The target is pantoate--beta-alanine ligase from Roseomonas gilardii.

Target sequence: MRMQEGFVVLSSAVGSAAKAGEIARALVSARQAALGGERDAEVLRRLIRDRVGQEPRLQLDYASIADAATMEELRTITPEALALVAARLGRTRLLDNMRLMAPG

Starting binder: DIVDKLREKYPDNVRITQTDKGLRAEIYSNRSSDDDDDYSYYIVMILTRENGELVPKEARSFGNSDDYTEDERSRIAVKYMRAVLQ

All structures here are computer models, and every effect on binding is predicted from them rather than measured.

What happens with R24F in the binder's second strand and I76V in its second helix? The modelled interface deteriorates. R24 has no lasting partner, while I76 rests against target L82 and L84. The shorter valine may cover those leucines less well, but the candidate cannot be placed reliably, and either edit could be responsible.

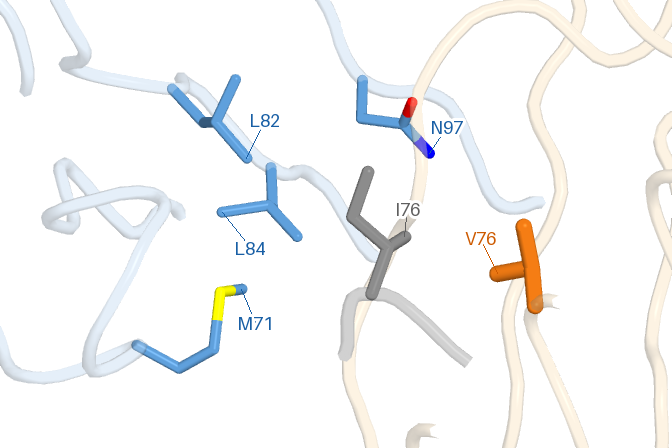
I76V overlaid on the earlier pose near target M71, L82, L84 and N97, with the old side chain gray, the new one orange and target residues blue. Only one of the repeated predictions is pictured each time, with dashes for its possible hydrogen bonds; the text follows the consensus of the predictions, so the two can differ.

How about D12N, in the loop after the binder's first helix? The modelled interface deteriorates sharply. D12 only grazes target R91. Removing its negative charge could weaken an attraction to that arginine, but so faint a contact hardly explains why no dependable pose remains.

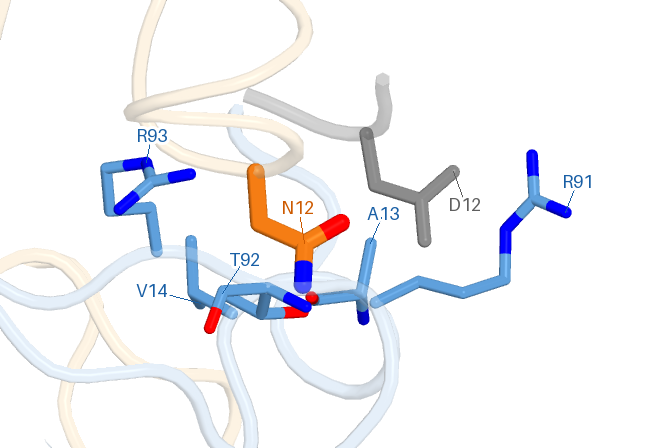
D12N overlaid on the earlier pose near target R91, T92 and R93.

What does Y41F do in the third strand? It makes the modelled interface deteriorate. Y41 lies against target L95 and hydrogen-bonds to target N97. Phenylalanine keeps the ring but lacks the hydroxyl, which suggests that the bond matters, although the new pose is uncertain.

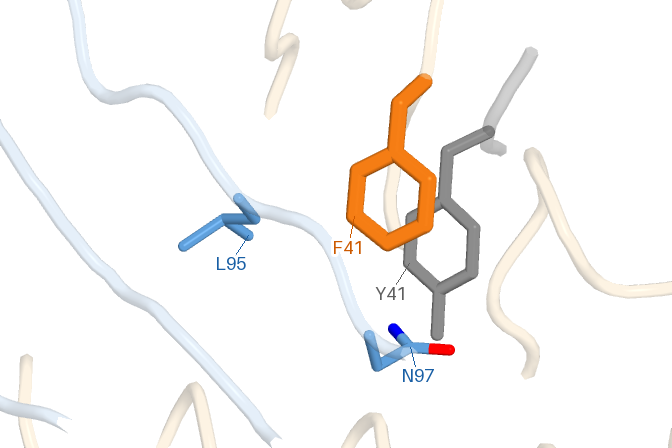
Y41F beside target L95 and N97.

And Y80H, in the second helix? The modelled interface improves greatly, and this candidate becomes the running best. Like tyrosine, histidine nestles against target Y62, L84 and L95 and hydrogen-bonds to target N97, but it trades a bond to the backbone of target D96 for one to target Y62. The smaller polar ring may let the binder settle more favorably. As the pose shifts, binder D12 forms a salt bridge with target R91 and binder N13 meets target T92, while binder Y68, E72 and I76 give up some contact.

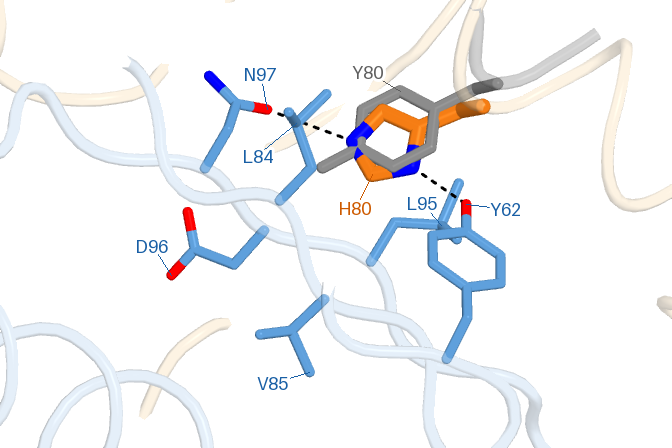
Y80H among target Y62, L84, L95, D96 and N97.

What if R31Y, in the loop after the second strand, is paired with H80F? The modelled interface deteriorates badly, leaving no trustworthy pose. Tyrosine cannot reproduce the salt bridge from binder R31 to target D96, and phenylalanine's ring cannot replace histidine's hydrogen bonding near target Y62 and N97. Either loss could contribute.

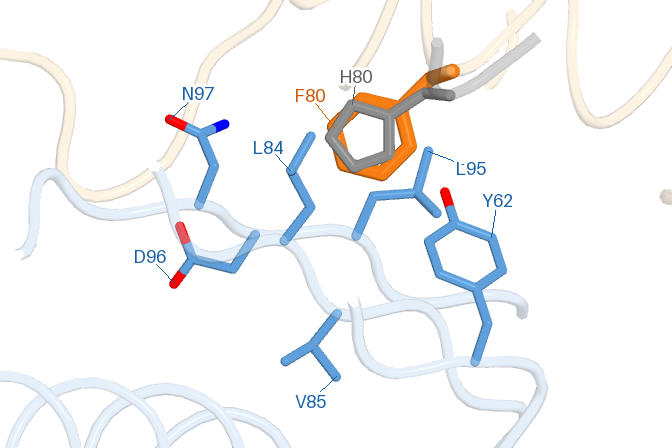
H80F among target Y62, L84, L95, D96 and N97.

How does D12N fare now that the binder carries H80? The modelled interface deteriorates. In the running best, D12 makes a salt bridge with target R91, whereas the neutral asparagine only skims target V14, R91 and T92 in a shifted pose. The lost charge pairing is a plausible cost in this setting.

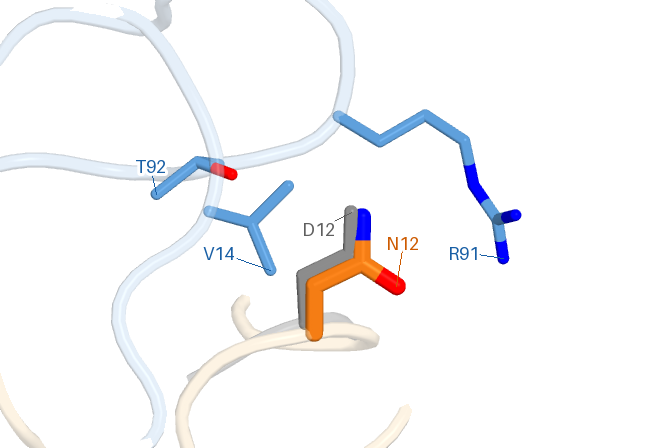
D12N beside target V14, R91 and T92.

What comes of S29N, in the second strand? Here the modelled interface deteriorates. Serine touches target L94 and hydrogen-bonds to the backbone of target L95. Asparagine keeps the touch but loses the bond, perhaps because its longer side chain fits poorly so near the backbone. The binder moves, and its N64 also loses a bond to the backbone of target N97.

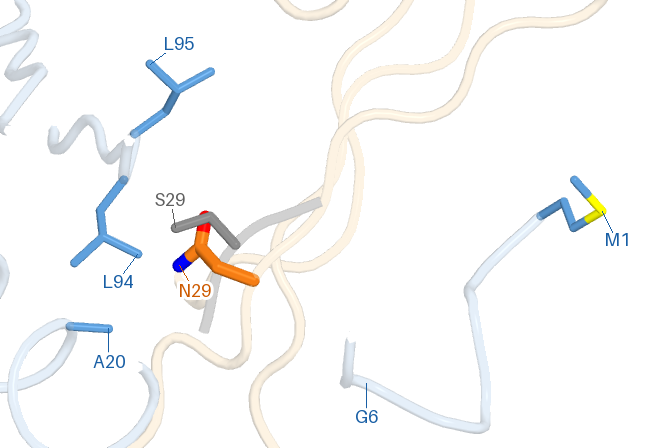
S29N with target A20, L94 and L95.

What about the loop edit D36Y together with R75I in the second helix? The modelled interface deteriorates steeply. D36 has no regular partner, but R75 lies along target A69 and M71 and hydrogen-bonds to the target backbone at A68 and A69. Isoleucine's side chain cannot make those bonds, so R75I is the likelier cause, though the edits are not separated and the pose is unresolved.

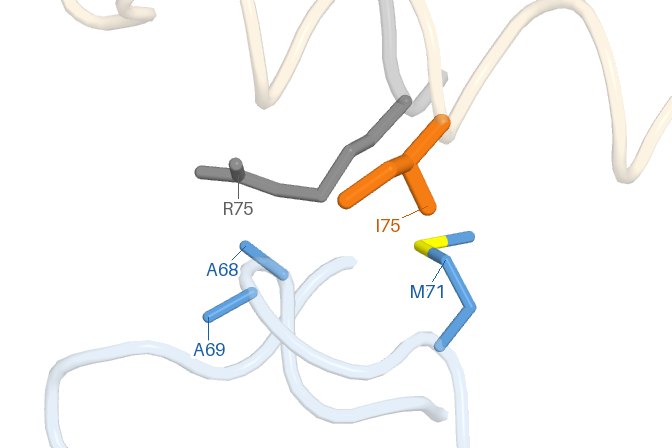
R75I beside target A68, A69 and M71.

How do D66Y and D67Y play out in the loop before the second helix? They make the modelled interface deteriorate severely. D66 forms a salt bridge with target R31 and a hydrogen bond to the backbone of target R99, while Y66 holds on to nothing. Binder position 67 exchanges its backbone bond to target R99 for contact with target P103 and G104. The bulky rings seem to displace a loop held by polar contacts.

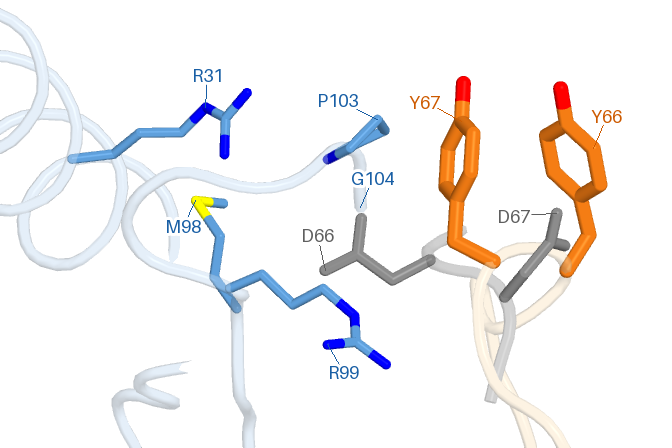
D66Y and D67Y with target R31, R99, P103 and G104.

And D66L, combined with S40M in the third strand? The modelled interface deteriorates. S40 only brushes target M1, and neither new side chain finds a steady partner. The binder shifts, losing D66's links to target R31 and R99 and its N64 bond to target N97. This again points to the aspartate, although it is never edited alone.

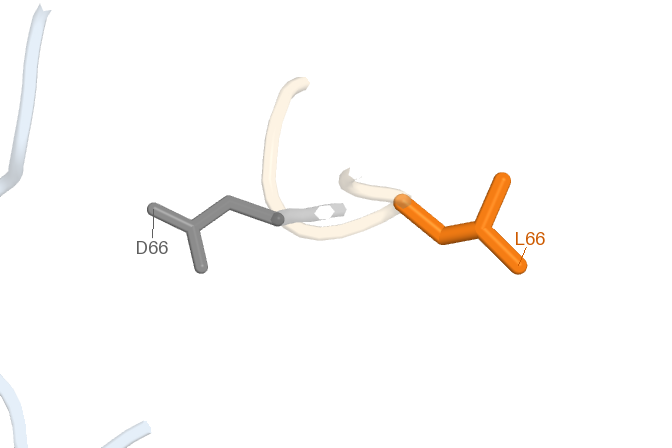
D66L with the old binder overlaid on the new pose and no target residue near enough to draw.

What follows from R24E in the second strand plus R75Y in the second helix? A large deterioration of the modelled interface, with no clear placement for the binder. R24 scarcely reaches target V8, so suspicion falls on losing R75's bonds to the target backbone at A68 and A69. A rigid tyrosine is a poor mimic of flexible arginine, though the charge reversal at binder position 24 could matter too.

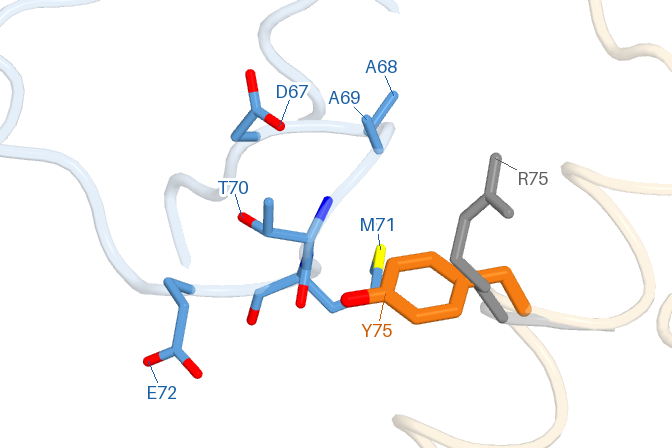
R75Y overlaid on the earlier pose near target A68, A69, T70 and M71.

What if D12N comes with Y28Q, in the second strand? The modelled interface improves, and both edits enter the running best. N12 stays against target R91 without the salt bridge. Y28 leans on target S11, whereas Q28 only grazes target M1 in the shifted pose. Since D12N alone is unfavorable, removing the ring may allow a position that suits asparagine, but Y28Q is never tried separately and the contacts do not explain the gain.

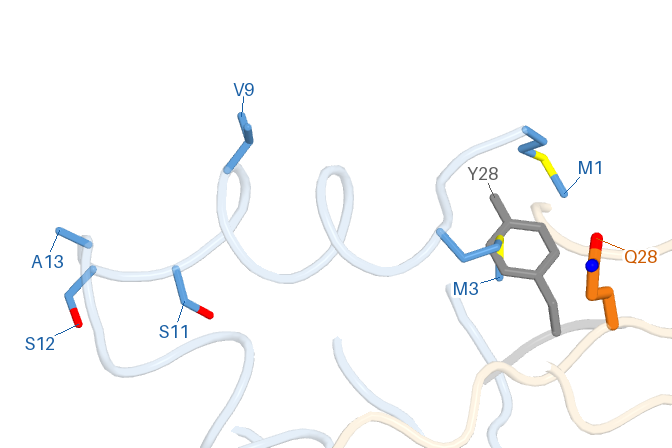
Y28Q with target M1, M3, V9 and S11.

How does the binder take S29E and I43A, in its second and third strands? The modelled interface deteriorates heavily, and no reliable pose emerges. Both original residues touch target L95, and S29 also bonds to its backbone. Glutamate probably crowds a charge into that spot, while alanine offers less hydrophobic surface to the leucine.

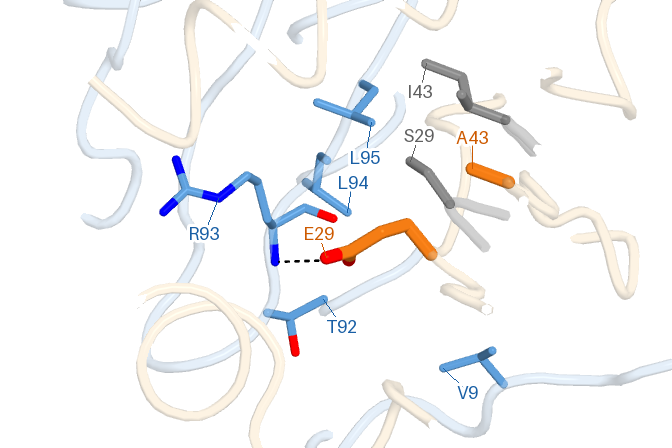
S29E and I43A near target T92, R93, L94 and L95.

What do K9L in the first helix and I76R in the second bring? The modelled interface deteriorates markedly. K9 bonds through its backbone to target R93, and leucine would remove the repulsion between their side chains. However, I76R puts a charge where isoleucine meets hydrophobic target L82. That mismatch may dominate, but there is no dependable pose to confirm it.

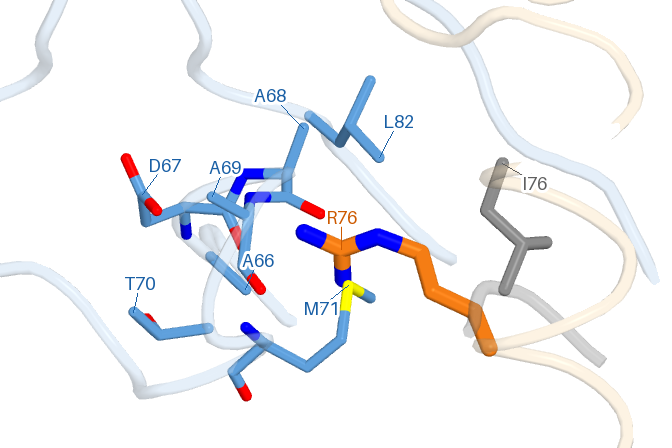
I76R overlaid on the earlier pose near target A68, M71 and L82.

What is the effect of S65H, in the loop before the second helix? The modelled interface is essentially unchanged, so serine stays. S65 has no steady contact, while histidine hydrogen-bonds to target D96 and touches target M98. Binder Y68 also reaches target L82, but binder N64 loses its bond to the backbone of target N97. The gains and the loss may cancel.

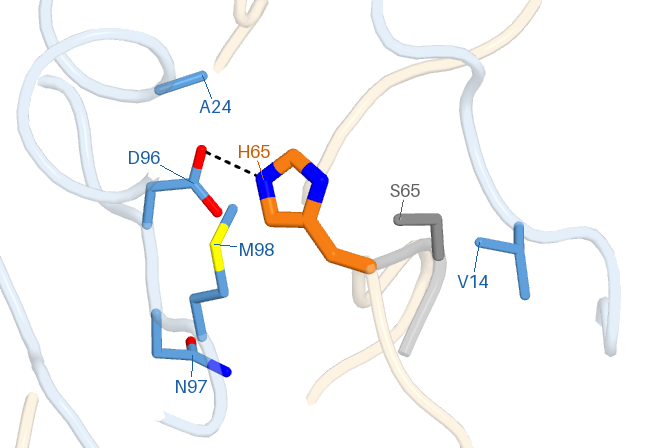
S65H near target D96, N97 and M98, with the old binder overlaid on the new pose.

How about Q18E in the first strand with K79F in the second helix? The modelled interface improves, and both are carried forward. Binder position 18 has no lasting contact before or after. K79 makes a salt bridge with target E73 and a bond to the backbone of target M71. Phenylalanine gives these up, keeps contact with target M71 and L84, and adds target Y62 and S64, while binder H80 loses a backbone bond to that tyrosine. A ring plausibly suits this largely hydrophobic patch, though Q18E may share the credit.

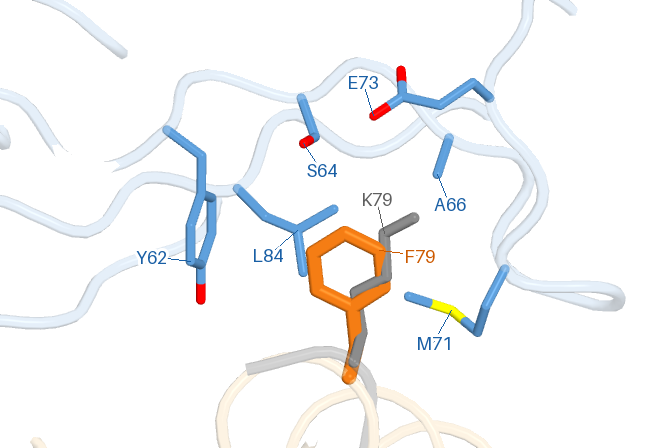
K79F among target Y62, S64, M71, E73 and L84.

What happens with Y10D and N13Q, in the loop after the first helix? The modelled interface deteriorates sharply. Y10 lies against target R93 and L95, and aspartate holds neither, while Q13 retains asparagine's contact with target T92 and bond to the backbone of target R93. Binder P11 and N12 leave target R91, and binder R31 loses its salt bridge to target D96. Binder Y68 and I76 gain contacts, but the missing ring may have unseated the edited loop.

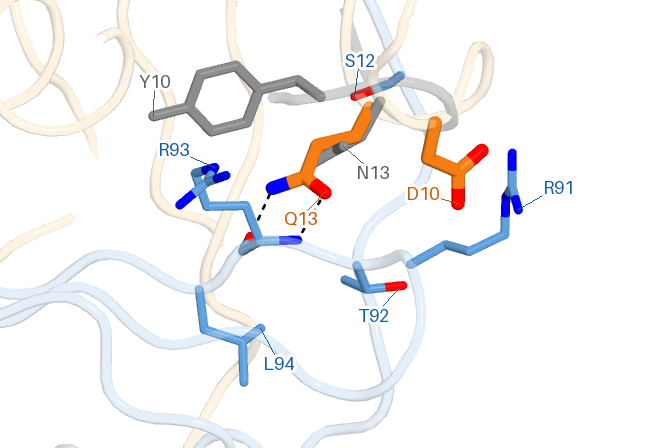
Y10D and N13Q near target R91, T92 and R93, with the old binder overlaid on the new pose.

And the loop edit D35E? The modelled interface holds about level, and the edit is not kept. The pose moves, but neither acid engages the target steadily, so a longer side chain with the same charge probably has little to alter.

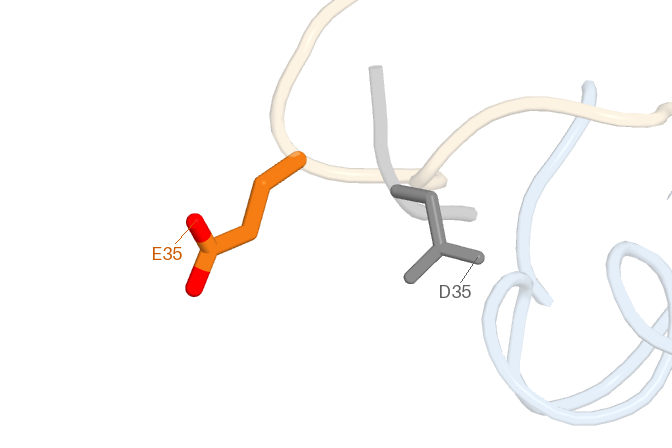
D35E with the old binder overlaid on the new pose and no target residue within drawing range.

What does Y10F do in the loop after the first helix? It improves the modelled interface and joins the running best. Phenylalanine preserves the contacts with target R93 and L95, suggesting that the ring is what this position needs. Dropping the hydroxyl may allow a closer fit nearby: binder N12, A83 and V84 gain contact with target T92, Y62 and R93, respectively, although binder N64 loses a bond to target D96.

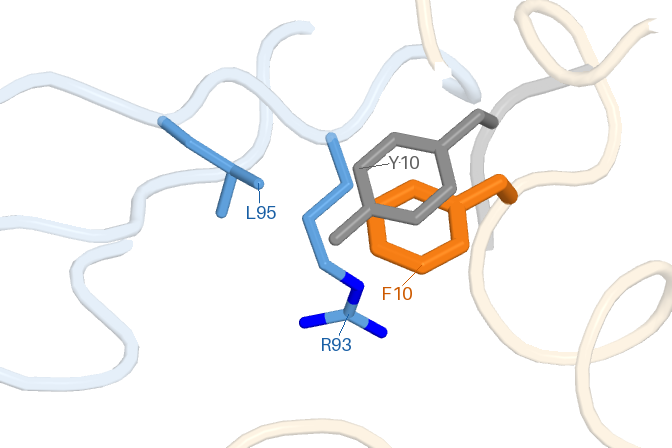
Y10F beside target R93 and L95.

This last candidate is the best overall. It carries Y10F, D12N, Q18E, Y28Q, K79F and Y80H, and its confidently modelled interface is greatly improved over the start.

Final binder: DIVDKLREKFPNNVRITETDKGLRAEIQSNRSSDDDDDYSYYIVMILTRENGELVPKEARSFGNSDDYTEDERSRIAVFHMRAVLQ

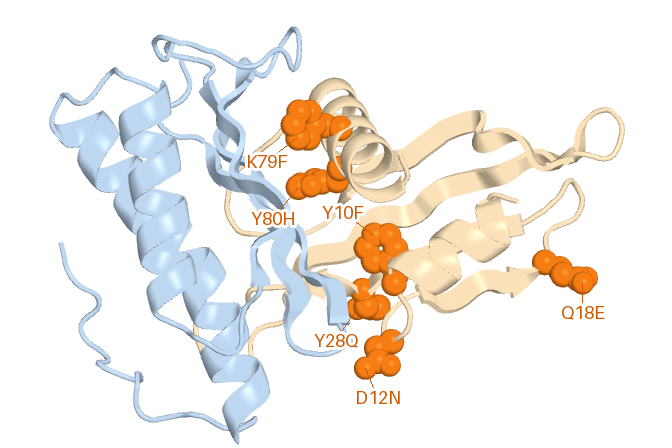
The whole final complex, with the target pale blue, the binder pale orange and side chains that differ from the start as orange spheres.

The predictions favor a binder whose second helix covers the target's hydrophobic Y62, M71, L82, L84 and L95. On the binder, that means isoleucine at 76, phenylalanine at 79 and, most clearly, a compact, hydrogen-bonding histidine at 80. Along the target strand from T92 to N97, they favor a plain aromatic ring at binder position 10, a small hydroxyl side chain at 29 and tyrosine at 41. The same tyrosine-to-phenylalanine edit helps at 10, where tyrosine supplies only packing, and hurts at 41, where it also makes a hydrogen bond.

Around that center, the predictions favor keeping polar anchors, though the evidence comes from paired edits: binder D66 against target R31 and R99, and binder R75 against the target backbone at A68 and A69. They argue against replacing those anchors with hydrophobic or aromatic residues, putting charges at binder positions 10, 29 or 76, and neutralizing binder D12 on its own.